Mutational analysis of a nanobody against a sensory transduction regulator

The target is a sensory transduction regulator from Pseudonocardiaceae, possibly a single domain of it.

Target sequence: MRQLKRTARQQAECVAVSFGEVREFFTRTRCTSLERVLFAVTDGAGNTAVISVVWVGLASSGDARRFQTLMNRHGSGDIHPLGSHLLELGDIHFTGLRYGSDRDGGTVTVAEAETATGQVDHDTLEALAEVAAHLPRV

Starting nanobody, numbered sequentially: DVQLVESGGGLVQPGGSLRLSCAASESISSFKYIAWYRQGPGEQRELVAVIINPTLMIYADSVKGRFTISRDNAKNMVYLLMSNLRPEDTAVYYCNRSYDLPWGQGTQVTVSS

Folding the sequences together gives this model.
């Protein structure tokens, strides 16, 4: 069993938890829902990755398409992950280098993965982010 | 250009077991991961299980403890052992090495009393 811990947050205002161009997008385009999950995966040998998943609901598939395009650009801003302290991990900074997304109708899913403890290689983190974007919603 | 072919589906009673197979046309040793997905009637295709390396497997909460993913690099095969099957596990099951790559035909699993 590789998943260590999981936490989820009820819906939050999209503007309040976003920054950069992503925040600007939400000031002009209403999100209908936002849900965030943070969980950790470990090999049991001191190597732990933390994964942040966000589901964003938009009013239309057109809005969702524009939002996904924005999120896929480097440096456009982001939605703040849930704090890693909720899983009793240290202060983890998500760099955006290991990123995955999916779009279904008016919903966009974005996922990021980062090393929490020990060493987790780049290809593994990329795989985690890509796969996490397609996890069933809780 | 790797082809993945699913097999092993069928009709099974609740509580039963099945083993699905994913046969690759080329070596799977270089794949970053291989995953099983499923799609029920009128539903979206959803991730079921992933194997990234021999020590890192991820499962959807709905199947955790009941399904086991494994891989056999020598045979270029990935398996999904499904135990304690429930009617809600009824779906077409697919394997893929990326959500954005072409999907195979899948293999139908039907759990019915």
């Amino acid at each position: 069993m590789r998943q260590l811990k999981r936490t989820a947050r009820q819906q939050a205002e999209c503007v309040a938890v976003s920054f950069g161009e992503v925040r600007e997008f939400f000031t002009r385009t209403r999100c209908t829902s936002l849900e965030r999950v943070l969980f950790a995966v470990t090999d049991g040998a001191g190597n732990t990755a933390v994964i942040s998943v966000v589901w964003v609901g938009l009013a239309s598939s057109g809005d969702a398409r524009r939002f996904q395009t924005l999120m896929n650009r480097h440096g456009s801003g982001d939605i703040h992950p849930l704090g890693s302290h909720l899983l009793e991990l240290g202060d983890i900074h998500f760099t955006g280098l290991r990123y995955g997304s999916d779009r279904d109708g008016g919903t966009v899913t974005v996922a990021e993965a980062e090393t929490a403890t020990g060493q987790v290689d780049h290809d593994t983190l990329e795989a985690l982010a890509e796969v996490a974007a397609h996890l069933p919603r809780v | 250009d790797v082809q993945l072919v699913e097999s092993g589906g069928g009709l099974v009673q609740p509580g039963g077991s099945l083993r699905l197979s994913c046969a690759a046309s080329e070596s799977i040793s270089s794949f970053k991961y291989i995953a099983w997905y499923r799609q029920g009637p009128g539903e979206q295709r959803e991730l079921v299980a992933v194997i990234i390396n021999p020590t890192l497997m991820i499962y959807a909460d709905s199947v955790k403890g009941r399904f086991t993913i494994s891989r056999d690099n020598a045979k270029n095969m990935v398996y999904l052992l499904m135990s304690n099957l429930r009617p809600e596990d009824t779906a077409v099951y697919y394997c893929n090495r990326s959500y954005d790559l072409p999907w195979g035909q899948g293999t139908q699993v039907t759990v019915s009393s």

All structures and binding effects are predictions from modelled interfaces, not measurements.

Round 1 combines L56N in CDR2 with Y99V in CDR3. Leu56 lies against the target's Val41 and Leu128, and Tyr99 against its His134. With these mutations, predicted affinity falls sharply, and the starting design remains the current lead. No reliable binding orientation emerges. Polar asparagine plausibly suits two hydrophobic partners poorly, although the mutations are not separated.

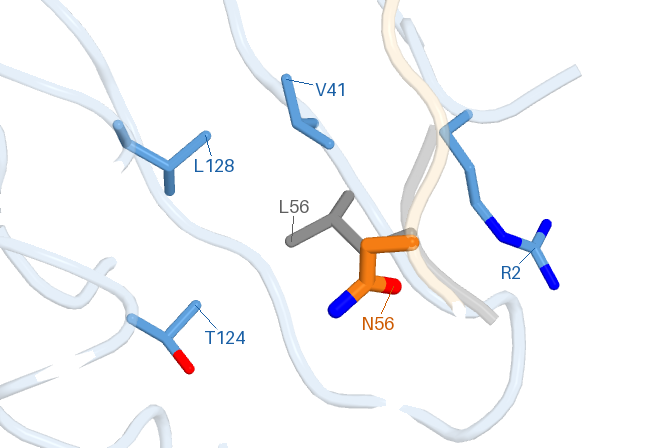
L56N laid onto the earlier pose near target Val41, Thr124 and Leu128, with the old side chain gray, the new one orange and target residues blue. Throughout, dashed lines are the polar contacts of just the one model drawn; a bond that most other predictions lack is treated as absent in the text.

Round 2 pairs V50M, at a CDR2 valine touching target Val131, with Y99Q at the His134 contact. The predicted result is much worse, and both are dropped. The complex is again too uncertain to interpret. Methionine may be too long for the site, or glutamine may replace the aromatic ring poorly.

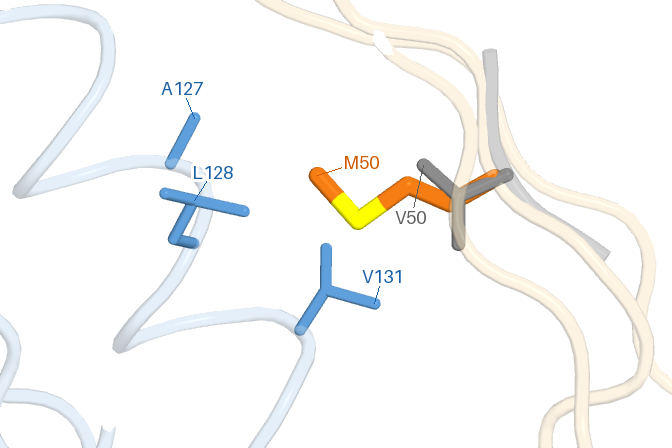
V50M with target Ala127, Leu128 and Val131.

Round 3 introduces T55G, L56F and Y99V. Thr55 in CDR2 has no stable contact, Leu56 meets target Val41 and Leu128, and Tyr99 meets His134. Modelled binding improves, and this variant becomes the current lead. Phe56 keeps both of leucine's partners and adds target Thr42, Asp43, Asn47, Val120 and Thr124. Gly55 grazes Thr42 and Asp43, and Val99 retains His134. Binder Ile58 gains target Leu128 and Leu135, while binder Lys32 loses its salt bridge to Glu126. The ring probably fills the space between the target's strand and helix more fully, perhaps helped by glycine's flexibility.

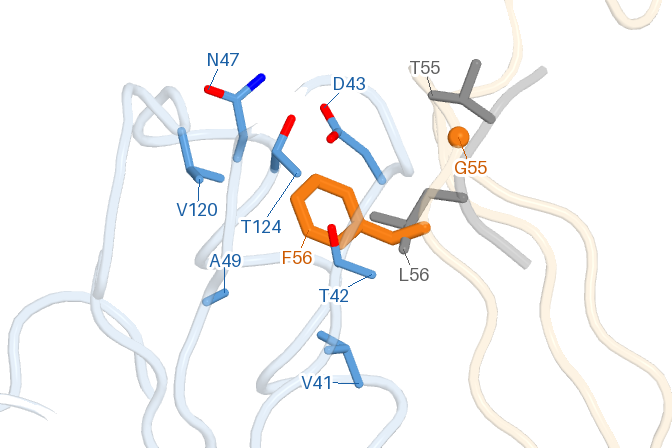
L56F and T55G with target Val41, Thr42, Asp43, Asn47, Val120 and Thr124.

Round 4 tests Y33L, N53L and Y59R. Tyr33 in CDR1 rests on target Val131, while Asn53 and Tyr59 in CDR2 only brush Thr124 and Leu135, respectively. Predicted binding weakens greatly, so none is kept. All three new side chains make only marginal contact, and framework Leu47 loses target His134. Looser packing along the helix may contribute, but no single mutation can be blamed.

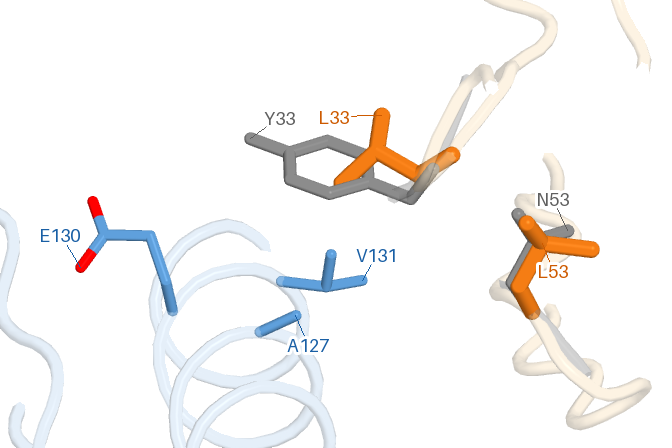
Y33L and N53L with target Ala127, Glu130 and Val131.

Round 5 makes P54N, G55K and V99Q. Pro54 in CDR2 lightly touches target Asp43 and Thr124, Gly55 skims Thr42 and Asp43, and Val99 sits against His134. Computed affinity falls, and the current lead stands. Asn54 has no lasting contact, Lys55 forms no salt bridge with Asp43, Gln99 scarcely reaches His134, and Phe56 loses target Asn47. These polar residues appear to give up packing without finding polar partners.

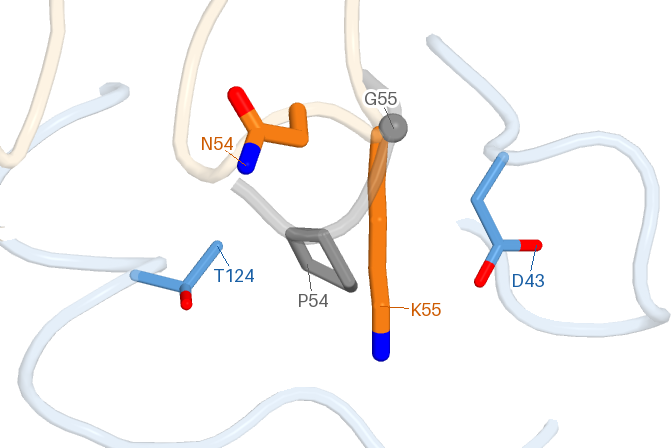
G55K and P54N with target Asp43 and Thr124.

Round 6 applies Y33I, F56D and I58V. Tyr33 contacts target Val131, Phe56 fills the site around Val41 and Leu128, and Ile58 in CDR2 contacts Leu128 and Leu135. The prediction is far worse, and the set is discarded. No dependable pose is found. Aspartate is a likely liability, since it would bury a negative charge among hydrophobic residues and beside target Asp43.

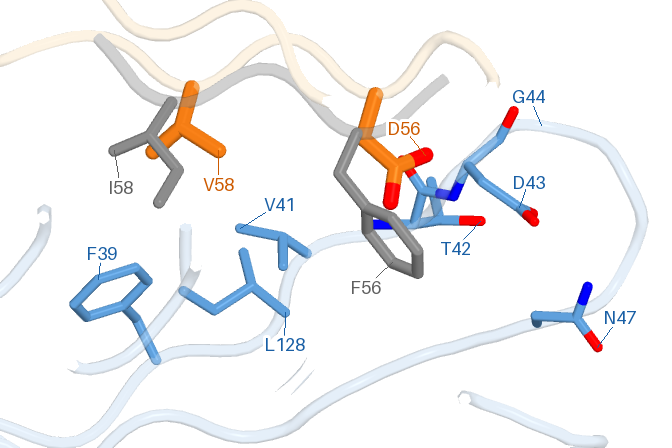
F56D and I58V laid onto the earlier pose near target Phe39, Val41, Asp43 and Leu128.

Round 7 combines N53L, F56V and M57V in CDR2. Asn53 and Met57 only graze target Thr124 and Val41, respectively, whereas Phe56 is extensively packed. Modelled binding deteriorates severely against the current lead, which is retained. The binder's placement is unresolved. Valine may be too short to span the Phe56 site, although N53L, shared with round 4, is also suspect.

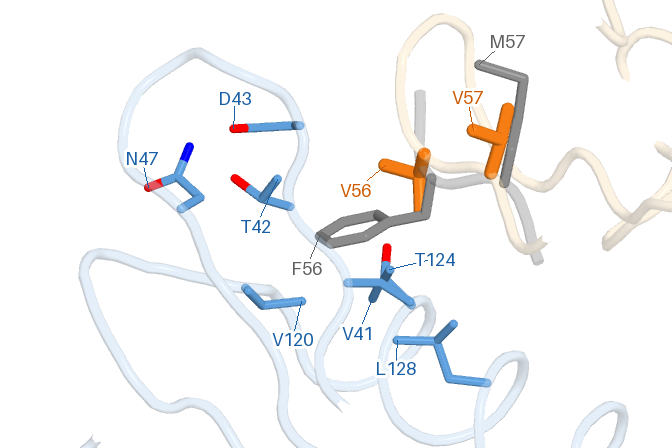
F56V and M57V with target Val41, Asp43, Val120, Thr124 and Leu128.

Round 8 tests G55S, F56L and S98N. Gly55 lies at the edge of target Thr42 and Asp43, Phe56 bridges strand and helix, and Ser98 in CDR3 has no stable contact. With these, predicted binding weakens, and none is carried forward. Leu56 reaches only target Val41 and Leu128, and neither Ser55 nor Asn98 engages steadily. Binder Ile58 trades Leu135 for Val41. A restored Lys32 salt bridge to target Glu126 and a contact from binder Tyr37 to His134 apparently cannot offset the missing ring.

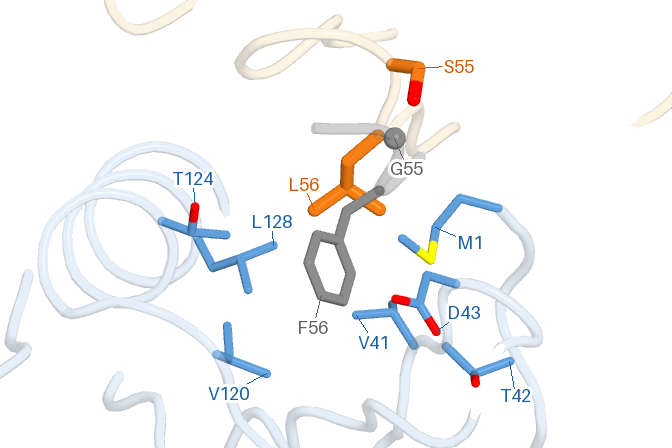
F56L and G55S with target Val41, Thr42, Asp43, Val120, Thr124 and Leu128.

Round 9 introduces Y33N, F56L and I58F, changing the residues that cover target Val131, the site around Val41, and Leu128 with Leu135. Predicted affinity drops steeply, and the current lead is unchanged. The binder adopts a different pose, with Phe58 occupying much of the former Phe56 site, Leu56 touching only target Thr124, and Asn33 on Val131. The site seems to attract an aromatic ring, but supplying it from position 58 may misalign the remaining interface.

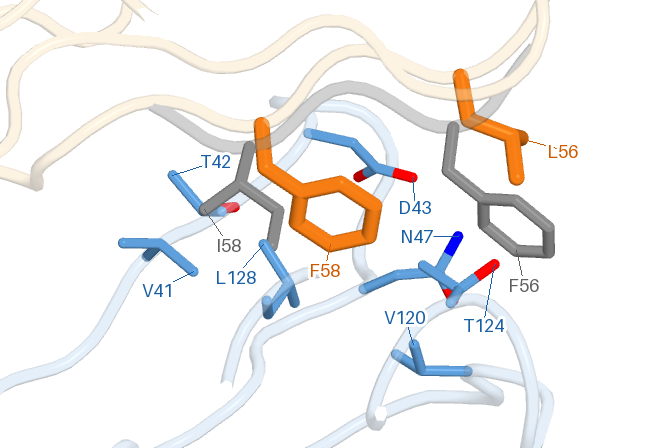
I58F and F56L near target Val41, Asp43, Val120 and Leu128, with the old binder laid onto the new pose.

Round 10 pairs K32R in CDR1 with I52L in CDR2. Lys32 contacts target Asp123 and hydrogen-bonds to Thr124, and Ile52 touches Leu128. The predicted result is better, and both enter the current lead. Arg32 forms salt bridges with target Asp123 and Glu130 and rests on Ala127, while Leu52 covers Ala127 and Leu128. Arginine's broad charged group probably suits this acidic helix, though leucine's added packing may share the credit.

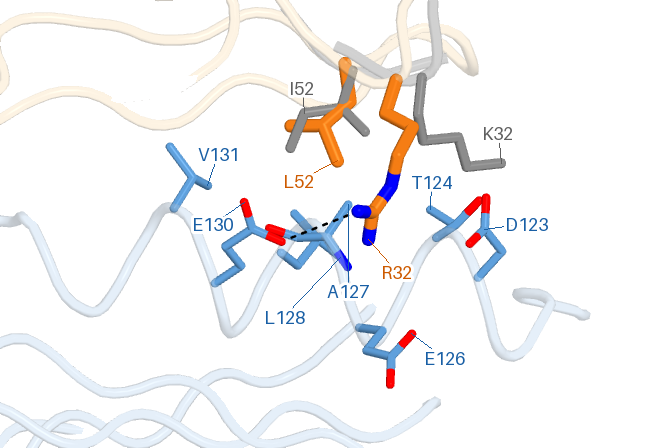
K32R and I52L with target Asp123, Ala127, Leu128 and Glu130.

Round 11 makes S29T, S30K and P54A. Neither CDR1 serine touches the target consistently, and Pro54 lies against target Thr124. Modelled binding improves over the current lead, and all three are kept. Thr29 and Lys30 make no stable contact, Ala54 retains Thr124, and Leu52 loses target Ala127. The contacts do not explain the gain.

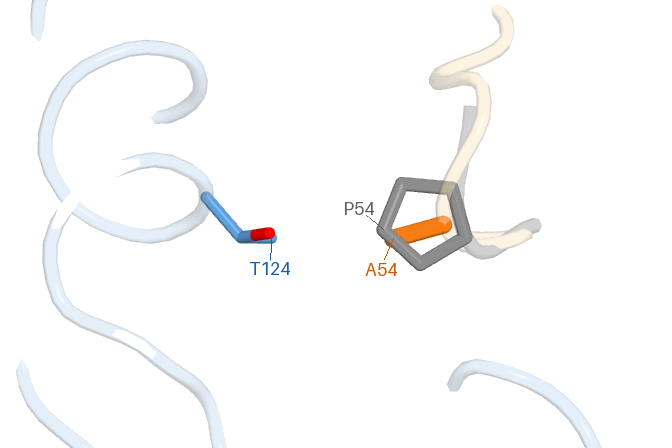
P54A with target Thr124.

Round 12 tests Y33L and V99Y, at the residues facing target Val131 and His134. Predicted binding holds roughly steady, so the current lead stays. Both contacts persist. In the framework, Gln44 gains target Asp104, Glu46 gains Pro136, and Leu47 forms a backbone hydrogen bond with His134, while Ala54 in CDR2 loses Thr124. Both positions seem to accept aromatic or aliphatic residues, suggesting that Y33L alone does not account for round 4.

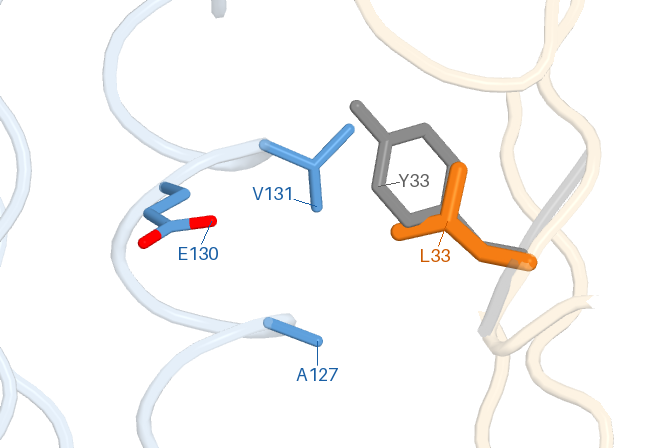
Y33L with target Ala127, Glu130 and Val131.

Round 13 applies F56Y, M57W and I58V. Phe56 now also reaches target Thr48, Met57 skims Val41 and Thr42, and Ile58 contacts the target's Phe39, Ile51, Leu128 and Leu135. Computed affinity falls, and the mutations are dropped. Tyr56 loses Asn47, Thr48 and Leu128, Trp57 only grazes Val41, and Val58 keeps just Phe39. Reduced hydrophobic packing probably outweighs new contacts to target Glu130, Asp104 and Pro136.

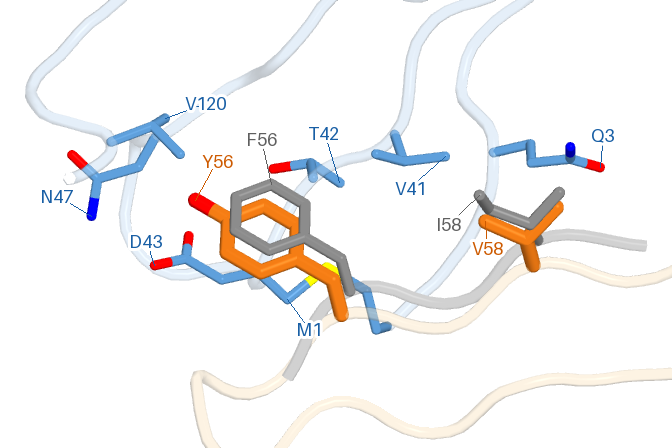
F56Y and I58V with target Val41, Thr42, Asp43, Asn47 and Val120.

Round 14 combines F56Y, at the site around target Val41, with M57N and Y59M, whose original residues only brush Val41 with Thr42, and Leu135, respectively. The prediction is worse, and none is adopted. Tyr56 loses the same partners as in round 13, while Asn57 and Met59 remain peripheral. Because Ile58 is intact here, the repeated loss suggests that tyrosine's hydroxyl keeps the ring from seating fully.

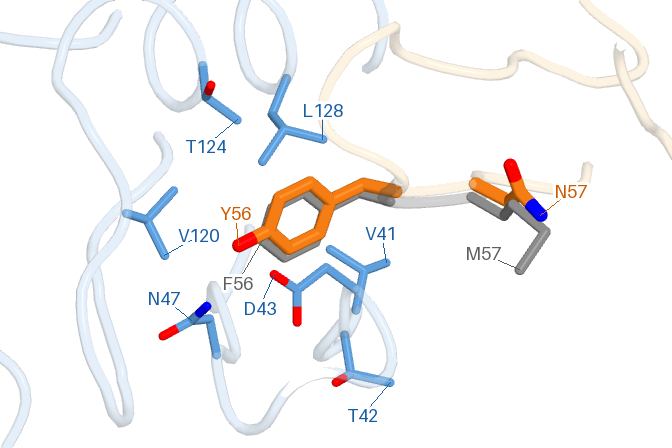
F56Y and M57N with target Val41, Asp43, Asn47, Val120 and Leu128.

Round 15 introduces R32P, Y33W and V50F. Arg32 touches target Ala127 and pairs with Glu130, and Tyr33 and Val50 both contact Val131. Modelled binding deteriorates markedly, leaving the current lead in place. Pro32 makes no stable contact, Trp33 stays on Val131, and Phe50 touches Val131 and Leu128. The lost salt bridge is a plausible cause, as is crowding by two larger rings.

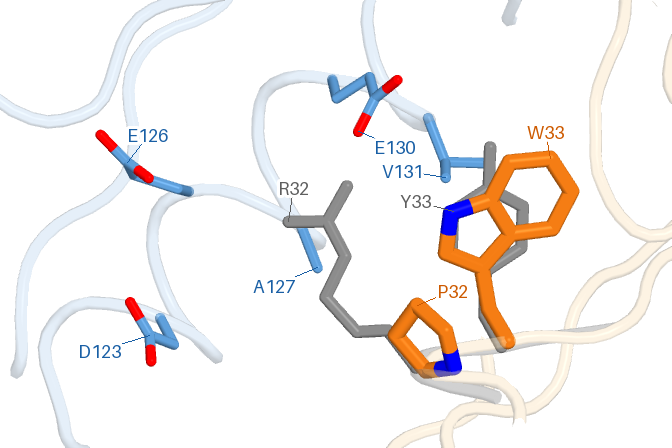
R32P and Y33W with target Asp123, Ala127, Glu130 and Val131.

Round 16 tests V50M, F56Y and I58F, at the residues covering target Val131, the site around Val41, and the patch from Phe39 to Leu135. Predicted binding weakens greatly, and the set is discarded. The pose shifts: Met50 moves to target Leu135, Tyr56 loses Asn47 and Thr48, and Phe58 keeps only Phe39. Binder Met57 gains a backbone hydrogen bond to target Thr42, but binder Leu47 loses Val131 and His134, and Arg32 loses Ala127. The added bulk probably pushes the binder out of register.

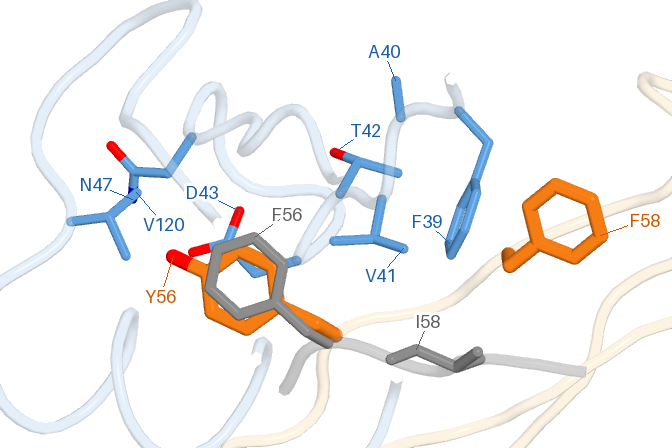
F56Y and I58F with target Phe39, Val41, Thr42, Asp43 and Asn47.

The best design is the round 11 variant, carrying S29T, S30K, K32R, I52L, P54A, T55G, L56F and Y99V. It is predicted to bind far better than the starting nanobody, with a confidently modelled interface.

Final sequence: DVQLVESGGGLVQPGGSLRLSCAASESITKFRYIAWYRQGPGEQRELVAVILNAGFMIYADSVKGRFTISRDNAKNMVYLLMSNLRPEDTAVYYCNRSVDLPWGQGTQVTVSS

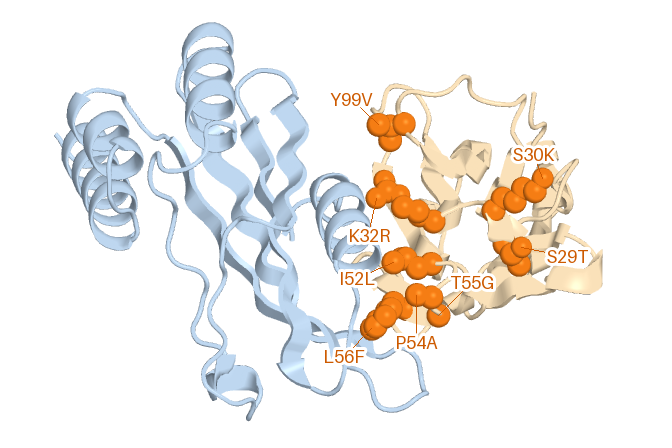
The final complex, with the target pale blue, the binder pale orange and side chains that differ from the start shown as orange spheres.

The predictions favor a largely hydrophobic interface centered on binder Phe56, between the target's Val41 strand and the helix bearing Thr124 and Leu128. Ile58 extends this packing to target Phe39 and Leu135. Medium-sized aliphatic residues at binder positions 47, 50 and 52 cover the helix from Leu128 to Leu135, and Arg32 supplies a positive charge for target Glu130. Binder positions 33 and 99 appear to accept tyrosine or an aliphatic residue against Val131 and His134, and the lead keeps small residues at 54 and 55.

Although no mutation is tested alone, the predictions argue against smaller, polar or charged residues at binder position 56, and even against tyrosine there. They also disfavor extra bulk at 50, valine or phenylalanine at 58, leucine at 53, glutamine at 99 and proline at 32.